How can an antibody hold a surface made mostly of loops? This site, on the periplasmic adaptor subunit of an RND efflux transporter from a gammaproteobacterium, mixes valines, leucines and isoleucines with a few polar side chains and open stretches of backbone. A binder has to cover the greasy groups while giving hydrogen-bond partners to the peptide groups it buries. Every structure here is computed, and the effect of each substitution is inferred from a prediction of the interface, with nothing measured.

The target sequence is: MAETIIVPQQALATREGRPGLFVVMEDGKSVAWREVEVGIRDGERVEVAGEGLRGQVVVLGQQLLGDGSPIVISNGSEARP

The starting antibody Fv is: VH: QVQLVQSGAEVKKPGASVKVSCKASGYTFTSYAISWVRQAPGQGLEWMGVINSEGIALYAQKLQGRVTMTTDTSTSTAYMELRSLRSDDTAVYYCARVQNRNLGVWGQGTTVTVSS VL: DIQMTQSPSSLSASVGDRVTITCRASEDISNYLSWYQQKPGKAPKLLIYAADNLETGVPSRFSGSGSGTDFTLTISSLQPEDFATYYCQQSDDIPTFGQGTKLEIK

Folding the sequences together gives this model.
């Protein structure tokens, strides 16, 4: 199901000309690439719509990631509503 | 002026752990990731991993399971811990600030010697 | 992983010589290549980024060229302070370094 969320502008990345986000998977051990449609921009924040957007969104270091990249959460993050 | 200052030299026995600190100053710590690179005596540079201020880390495959990278944003400090040390972990360990894919600012290095 | 191969592994040259060091990637990395200089006992220093852009404060005798898989670092007129080891690094994917080129003066 498509979801609409607000993310920091730094979370947006581009792959092959398409905007998207990296989302941390539920187990905290990998990220997934999620294509989005970009909506309203508010300088620091941007509205995006797409599928599978639940979870922590990566806001820094995305150039080193691909779909399924293994990661480690060292400081323990909890998702907020 | 941007600086990364690392903790002092360490001498360890095989099987021990080492934790190296990297204190940043002169910039907004949370705006840049920190990468760790090591160099064994007489050898080239080896990328170890990277951590961002969110606590998301990516490690070199070879070190997966033995390395932990963390940050403390309240002190603008990055840490790298390497466990189960072996003699071939003897190296100089560097932290570096990631700037547009490149390592533009480097710490002075921390020598870790692992000997029986 | 993308492998980076430098040539030569070492060389000796005289002050004033033009020196060329090459770096080959195992796959196309576009222009995501940087060059670092490391003097004995010191941390590496970024010289060139994005294949051909000079980092601030680096002398203009240094230059970079190339794209895709083949890259070159050139020192147009070697100076005594250029004695060092030079590394290329790709940053198209998980970063990897070349094995290094040791430049000995005289």
């Amino acid at each position: 199901m498509a979801e609409t969320i607000i993310v920091p502008q730094q979370a947006l990345a581009t792959r092959e000309g398409r905007p998207g986000l990296f989302v941390v998977m539920e187990d905290g051990k990998s990220v997934a690439w999620r294509e989005v449609e970009v909506g309203i921009r508010d300088g620091e924040r941007v509205e995006v719509a797409g599928e599978g957007l639940r979870g922590q969104v990566v806001v820094l270091g995305q150039q080193l990631l691909g779909d399924g990249s293994p990661i480690v959460i060292s400081n323990g993050s909890e998702a907020r509503p | 002026q941007v600086q990364l200052v690392q903790s002092g030299a360490e001498v360890k026995k095989p099987g021990a752990s080492v934790k190296v600190s990297c204190k940043a100053s002169g910039y907004t710590f949370t705006s840049y990731a920190i990468s760790w690179v090591r160099q064994a005596p007489g050898q080239g540079l080896e990328w170890m991993g990277v951590i961002n201020s969110e606590g998301i880390a990516l490690y070199a495959q070879k070190l997966q399971g033995r390395v932990t990278m963390t940050t403390d944003t309240s002190t603008s400090t990055a840490y790298m811990e390497l466990r189960s040390l072996r003699s071939d972990d003897t190296a100089v360990y560097y932290c570096a600030r990631v700037q547009n894919r490149n390592l533009g600012v480097w710490g002075q290095g921390t020598t870790v010697t692992v000997s029986s | 992983d993308i492998q980076m191969t430098q040539s030569p592994s070492s060389l000796s040259a005289s002050v004033g010589d033009r020196v060329t060091i090459t770096c080959r990637a195992s796959e196309d990395i576009s222009n995501y290549l940087s060059w670092y200089q490391q003097k004995p006992g010191k941390a590496p220093k970024l010289l060139i980024y994005a294949a051909d852009n000079l980092e601030t404060g680096v002398p203009s005798r240094f230059s970079g060229s190339g794209s895709g898989t083949d890259f070159t670092l050139t020192i147009s007129s070697l100076q005594p302070e250029d004695f060092a080891t030079y590394y290329c690094q790709q940053s198209d994917d998980i970063p990897t370094f070349g094995q290094g080129t040791k430049l000995e003066i005289k």

Numbering runs sequentially along each chain. Antibody residues carry the prefix VH or VL, and residues without one belong to the target. At the outset, CDR-H2 lies along two target segments, Val58 to Leu60 and Ile71 to Ser74, while CDR-H3 and CDR-L3 approach the helical Gln63 and Leu64. Each round modifies the parent, meaning the best design so far.

What does VH E54Y+A57T do? In CDR-H2, VH Glu54 rests against Val58 and Val59 and hydrogen-bonds to the Val59 backbone, while VH Ala57 pairs backbone to backbone with Val72. Predicted affinity decreases, and the pair is dropped. The variant cannot be placed reliably on the target. A bulky ring or a branched threonine could disturb these close backbone contacts, but this round cannot separate the two.

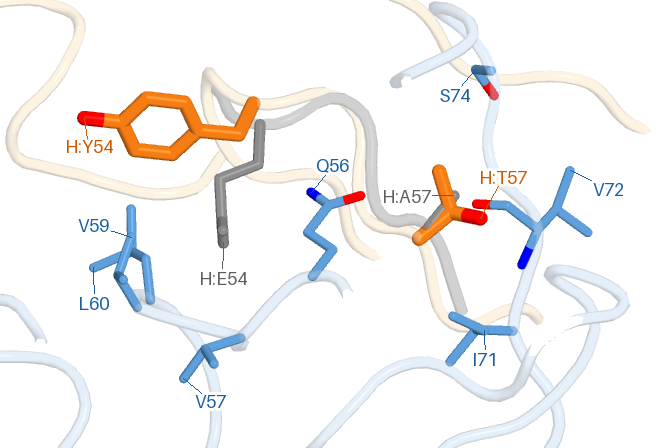
VH E54Y+A57T is laid onto the parent's pose near Val59 and Val72, with old side chains gray, new ones orange and target residues blue. Here and below, any dashes link polar atoms that lie close in one sampled model; some don't hold up in repeat predictions, and the text doesn't count them.

How does VH A33Y+I56V fare? VH Ala33 in CDR-H1 only grazes Leu60, and VH Ile56 in CDR-H2 lies against Val58 and Ile71. The variant underperforms in silico and is set aside. Its position on the target is uncertain, so new contacts cannot be read. Tyrosine may crowd Leu60, valine may leave a hydrophobic gap, or both may happen.

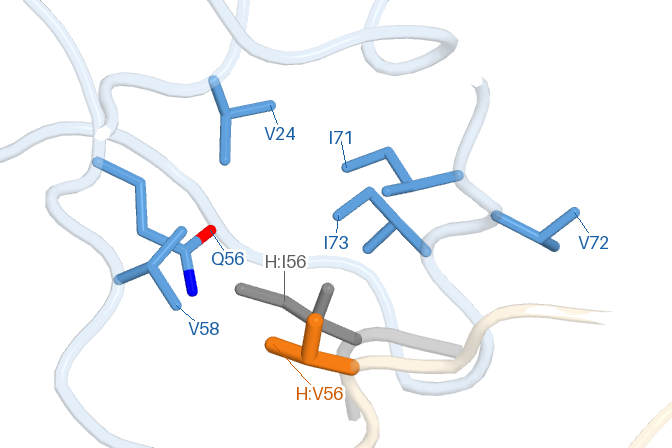
VH I56V is laid onto the parent's pose, among Val24, Val58, Ile71 and Ile73.

What follows from VH R101G? This CDR-H3 arginine leans against Gln63. The substitution is expected to reduce affinity, so the arginine stays. No dependable binding mode emerges with glycine, which plausibly both removes the reach to Gln63 and loosens the loop.

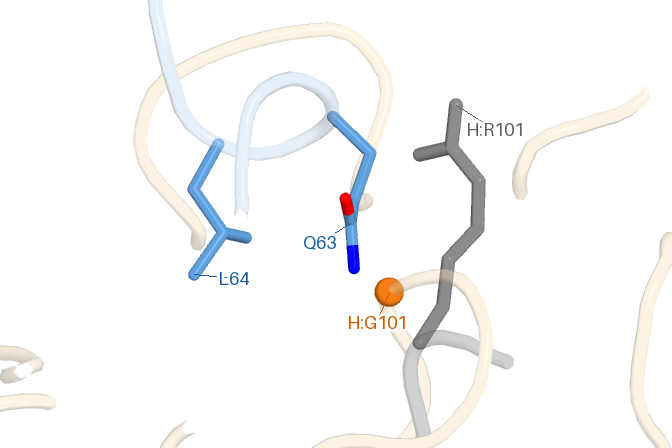
VH R101G is shown with Gln63 and Leu64.

What is the effect of VH G55F? VH Gly55 in CDR-H2 makes a main-chain hydrogen bond with the backbone of Ser74. Predicted affinity is about the same, and the parent is retained. Phenylalanine preserves that bond and settles against Ser74 and Asn75, while VH Glu54 gains a hydrogen bond involving backbone with Gln56. There is evidently room for a ring, but these polar neighbours probably offer it little hydrophobic reward.

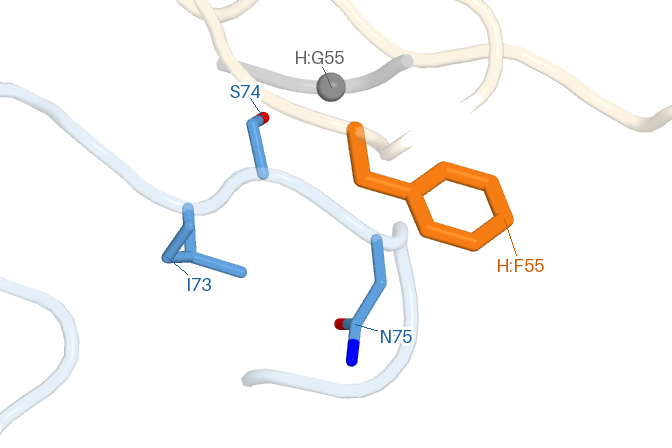
VH G55F is shown beside Ile73, Ser74 and Asn75.

How does the interface respond to VH N52R? VH Asn52, also in CDR-H2, touches Leu60 and hydrogen-bonds to its backbone. The modelled interface deteriorates, and arginine is rejected. The prediction settles on no trustworthy arrangement. A long, charged side chain is probably hard to house against this largely nonpolar stretch.

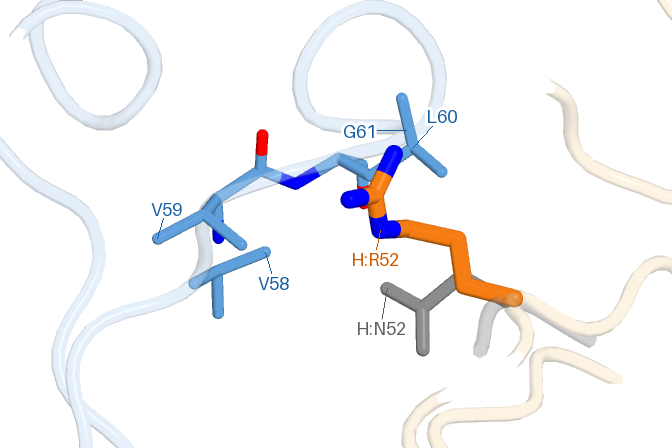
VH N52R is laid onto the parent's pose next to Val59, Leu60 and Gly61.

What comes of combining VH V98Y+VL D93P? VH Val98 in CDR-H3 has only marginal contact with Gln63, as does VL Asp93 in CDR-L3 with Leu64. The pair is expected to enhance affinity and becomes the parent. Both new residues press against Leu64, joining VH Val50 and VL Pro95 around it. Enclosing a leucine with an aromatic ring and a proline, while removing a nearby charge, is a likely source of the gain, although this round cannot divide the credit.

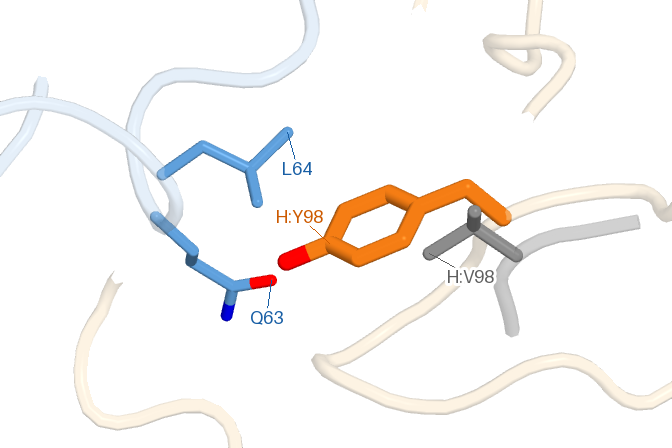
VH V98Y is shown with Gln63 and Leu64.

Where does VH N100G lead? VH Asn100 in CDR-H3 just brushes Gln63. Predicted affinity decreases, and the asparagine is kept. Glycine actually gains a backbone hydrogen bond with Gln63, so the contacts do not explain the loss. Extra loop flexibility is one possible cost.

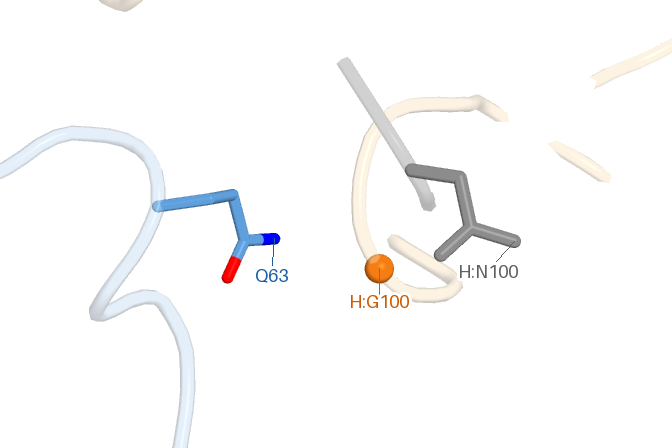
VH N100G is shown next to Gln63.

What about VH G55N? The parent's glycine still meets Ser74 through a bond between their backbones. The variant performs about as well as the parent in silico and is not adopted. Asparagine keeps the bond and adds contact with Ser74, while VH Ile56 loses touch with Val58. Since phenylalanine is also neutral, this position seems to work mainly through its main chain.

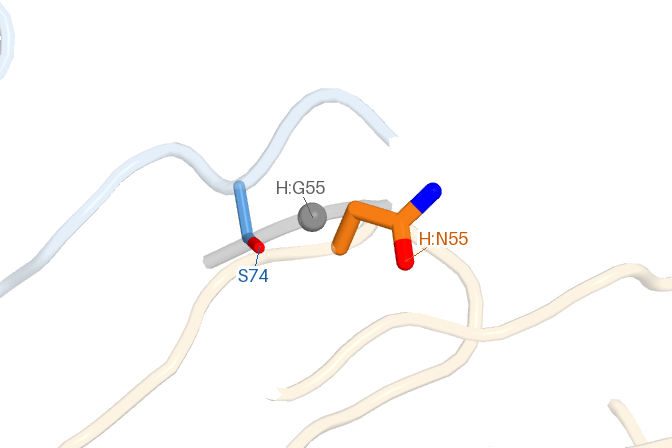
VH G55N is shown beside Ser74.

What happens with VH E54Q? The glutamate lies along Val58 and Val59, hydrogen-bonded to the backbone of the latter. The modelled interface improves, and this design takes over as parent. Glutamine preserves those contacts and also bonds to the Val57 backbone. The likely reason is that its amide can both donate and accept hydrogen bonds, whereas a carboxylate only accepts. It also spares the valines a neighbouring charge, with almost no change in shape.

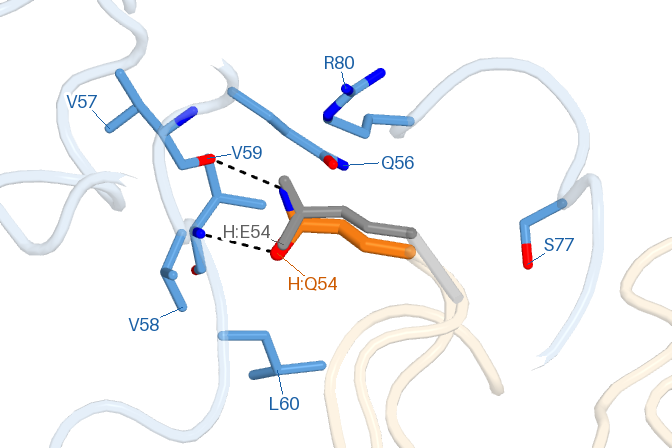
VH E54Q is shown with the target segment from Gln56 to Leu60, along with Ser77 and Arg80.

What does VH Q54Y do on this background? VH Gln54 bonds to the backbones of Val57 and Val59 and lies against Val58 and Val59. Predicted affinity decreases sharply, so glutamine remains. As in the first round, a tyrosine-bearing variant has no reliable placement, and this time tyrosine is the only change. A rigid ring probably cannot fit where the slimmer glutamate and glutamine reach the backbone.

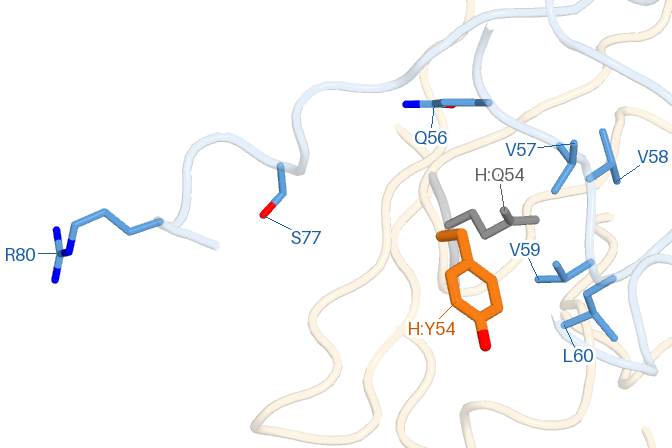
VH Q54Y is shown with Gln56, Val57, Val58, Val59 and Leu60.

How does VH N52L compare with the parent? The asparagine contacts Leu60 and forms a hydrogen bond to its backbone. Leucine outperforms it in silico and is carried forward. The new side chain sits against Gly61, giving up the Leu60 bond, and VH Ile56 loses its contact with Val58. Glycine leaves a flat patch of backbone that a nonpolar group can cover, and that burial may be worth more than the lost bond. Together with the arginine result, this suggests a preference for a medium-sized, uncharged residue.

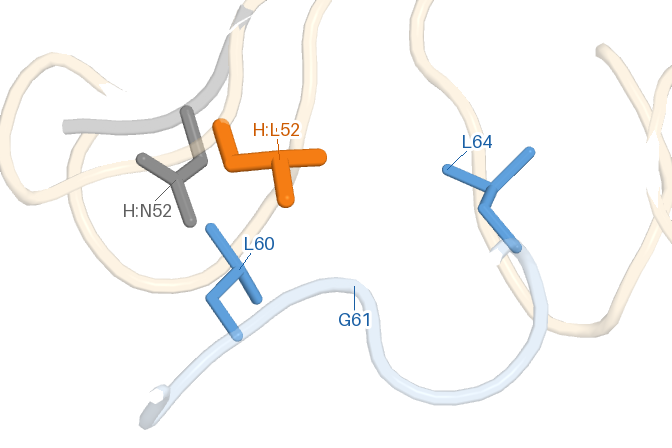
VH N52L is shown with Leu60, Gly61 and Leu64.

What is the consequence of VH R101T? In the current parent, the arginine both lies against Gln63 and hydrogen-bonds to its backbone. The modelled interface deteriorates greatly, and the substitution is discarded. Threonine still touches Gln63 but makes no such bond. In the light chain, VL Pro93 picks up Leu65 while VL Pro95 loses Leu64, hinting at a shift around the helix. Like glycine, threonine is probably too short to replace the arginine.

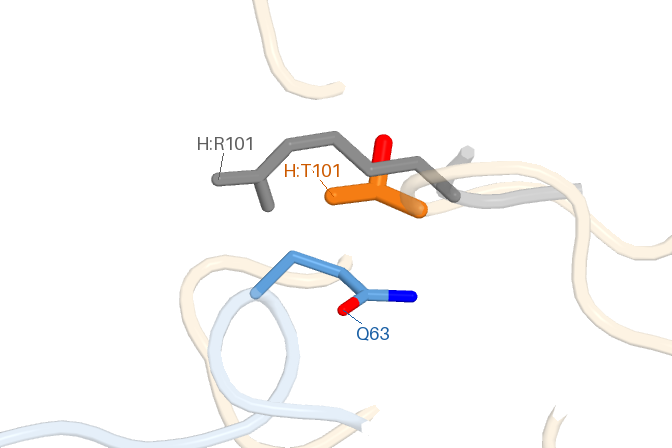
VH R101T is shown beside Gln63.

What does VH I56V do by itself? The isoleucine now contacts Ile71. This substitution is expected to reduce affinity and is not kept. Valine still reaches Ile71, but VH Gln54 loses its hydrogen bonds to the Val57 and Val59 backbones. One carbon of hydrophobic bulk may therefore help seat the whole loop. Valine could likewise have contributed to the loss in the second round.

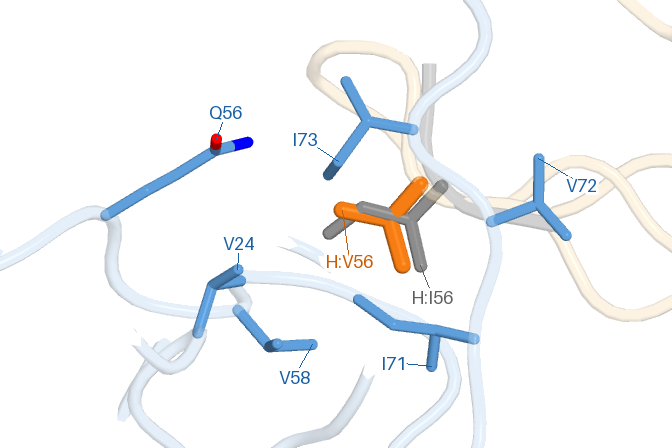
VH I56V is shown among Val24, Val58, Ile71 and Ile73.

How does VH I51S+R101T turn out? VH Ile51 in CDR-H2 only skims Ser74, while VH Arg101 holds Gln63 by side-chain contact and a bond to its backbone. The variant underperforms by a wide margin in silico, leaving the parent in place. Serine makes no lasting contact with the target, and threonine again touches Gln63 without the bond. VH Gln54 trades its bonds to Val57 and Val59 for one to Gln56, VH Leu52 replaces VH Leu58 against Leu65, and VH Ala33 gains Leu60. Because VH R101T alone causes a large predicted loss, little can be concluded about the serine.

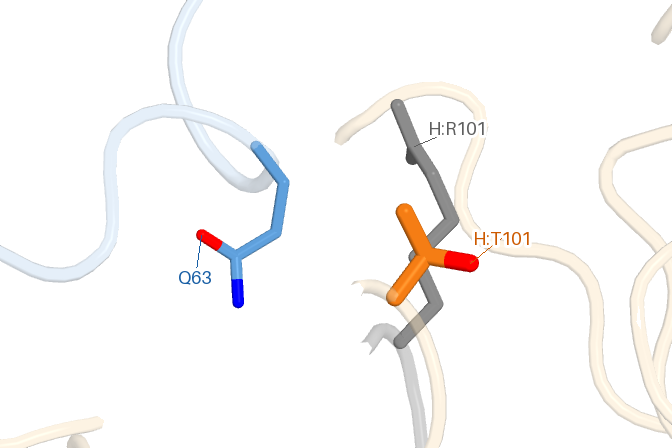
VH R101T, from the paired substitution, is shown next to Gln63.

What results from VH Y98I? The CDR-H3 tyrosine rests against Leu64. Predicted affinity decreases steeply, so the tyrosine stays. Isoleucine makes only glancing contact with Gln63 and Leu64, and a new contact between VH Gln54 and Gln56 does not compensate. The original valine also fell short of firm contact, so the position seems to need the ring's reach and broad face, beyond hydrophobicity alone.

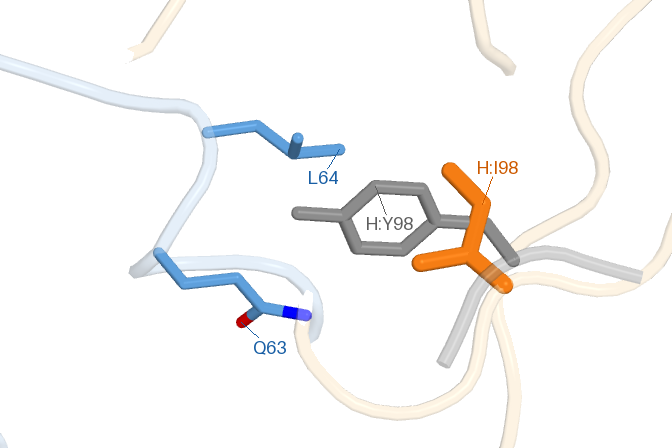
VH Y98I is shown with Gln63 and Leu64.

What does VL P93N change? This CDR-L3 proline also sits against Leu64. The substitution is expected to reduce affinity substantially and is rejected. Asparagine has no consistent contact with the target, much as the original aspartate scarcely reached it. Removing the charge thus appears insufficient. Proline probably contributes a nonpolar surface and a stiffer loop, and both substitutions from the sixth round now look useful.

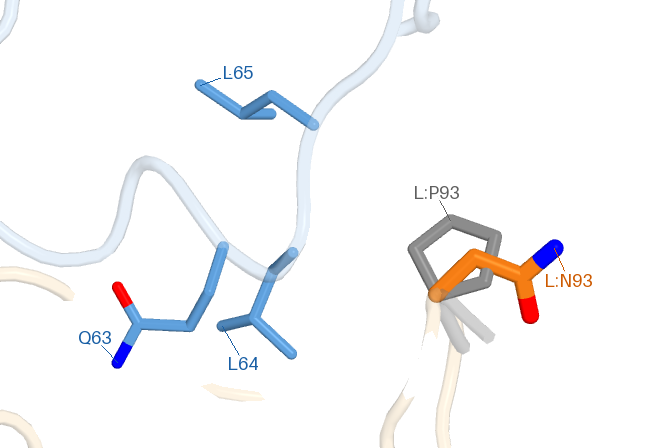
VL P93N is shown near Gln63, Leu64 and Leu65.

What is the outcome of VH A33P? The CDR-H1 alanine is at the edge of contact with Leu60. Predicted affinity increases, and proline is adopted. Its ring now lies firmly against Leu60, probably filling a small gap and steadying the loop. The earlier tyrosine may have been too large for this space, though it was only tried together with VH I56V.

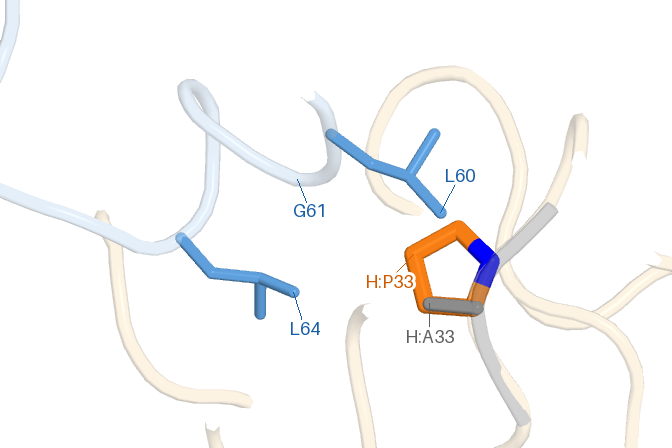
VH A33P is shown with Leu60, Gly61 and Leu64.

That variant is the best design overall. It carries VH A33P+N52L+E54Q+V98Y and VL D93P, far outperforms the starting antibody in silico, and has a confidently predicted interface.

Its sequence is: VH: QVQLVQSGAEVKKPGASVKVSCKASGYTFTSYPISWVRQAPGQGLEWMGVILSQGIALYAQKLQGRVTMTTDTSTSTAYMELRSLRSDDTAVYYCARYQNRNLGVWGQGTTVTVSS VL: DIQMTQSPSSLSASVGDRVTITCRASEDISNYLSWYQQKPGKAPKLLIYAADNLETGVPSRFSGSGSGTDFTLTISSLQPEDFATYYCQQSDPIPTFGQGTKLEIK

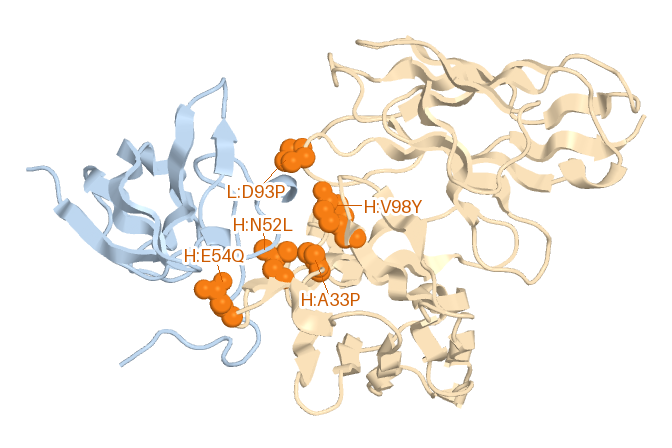
The whole final complex is shown with the target pale blue, the binder pale orange and side chains that differ from the start as orange spheres.

For this target, the predictions favor a nonpolar enclosure around Leu64, built from a long aromatic at VH position 98 and proline at VL position 93, alongside VH Val50 and VL Pro95. Beside it, Gln63 is best served by the long reach of VH Arg101, with VH Asn100 retained. Leu60 and Gly61 suit compact hydrophobic cover from VH Pro33 and VH Leu52.

They also favor satisfying the exposed backbone. VH Gln54 supplies a neutral amide for Val57 and Val59, while main-chain bonds from VH Ala57 to Val72 and from VH Gly55 and framework VH Met69 to Ser74 secure the other segment. VH Ile56 against Ile71 should keep its full size, whereas neither added side chain at VH position 55 brings a gain. The changes to avoid are tyrosine at VH position 54, arginine at VH position 52, smaller residues at VH positions 56, 98, 100 and 101, and a small polar residue at VL position 93.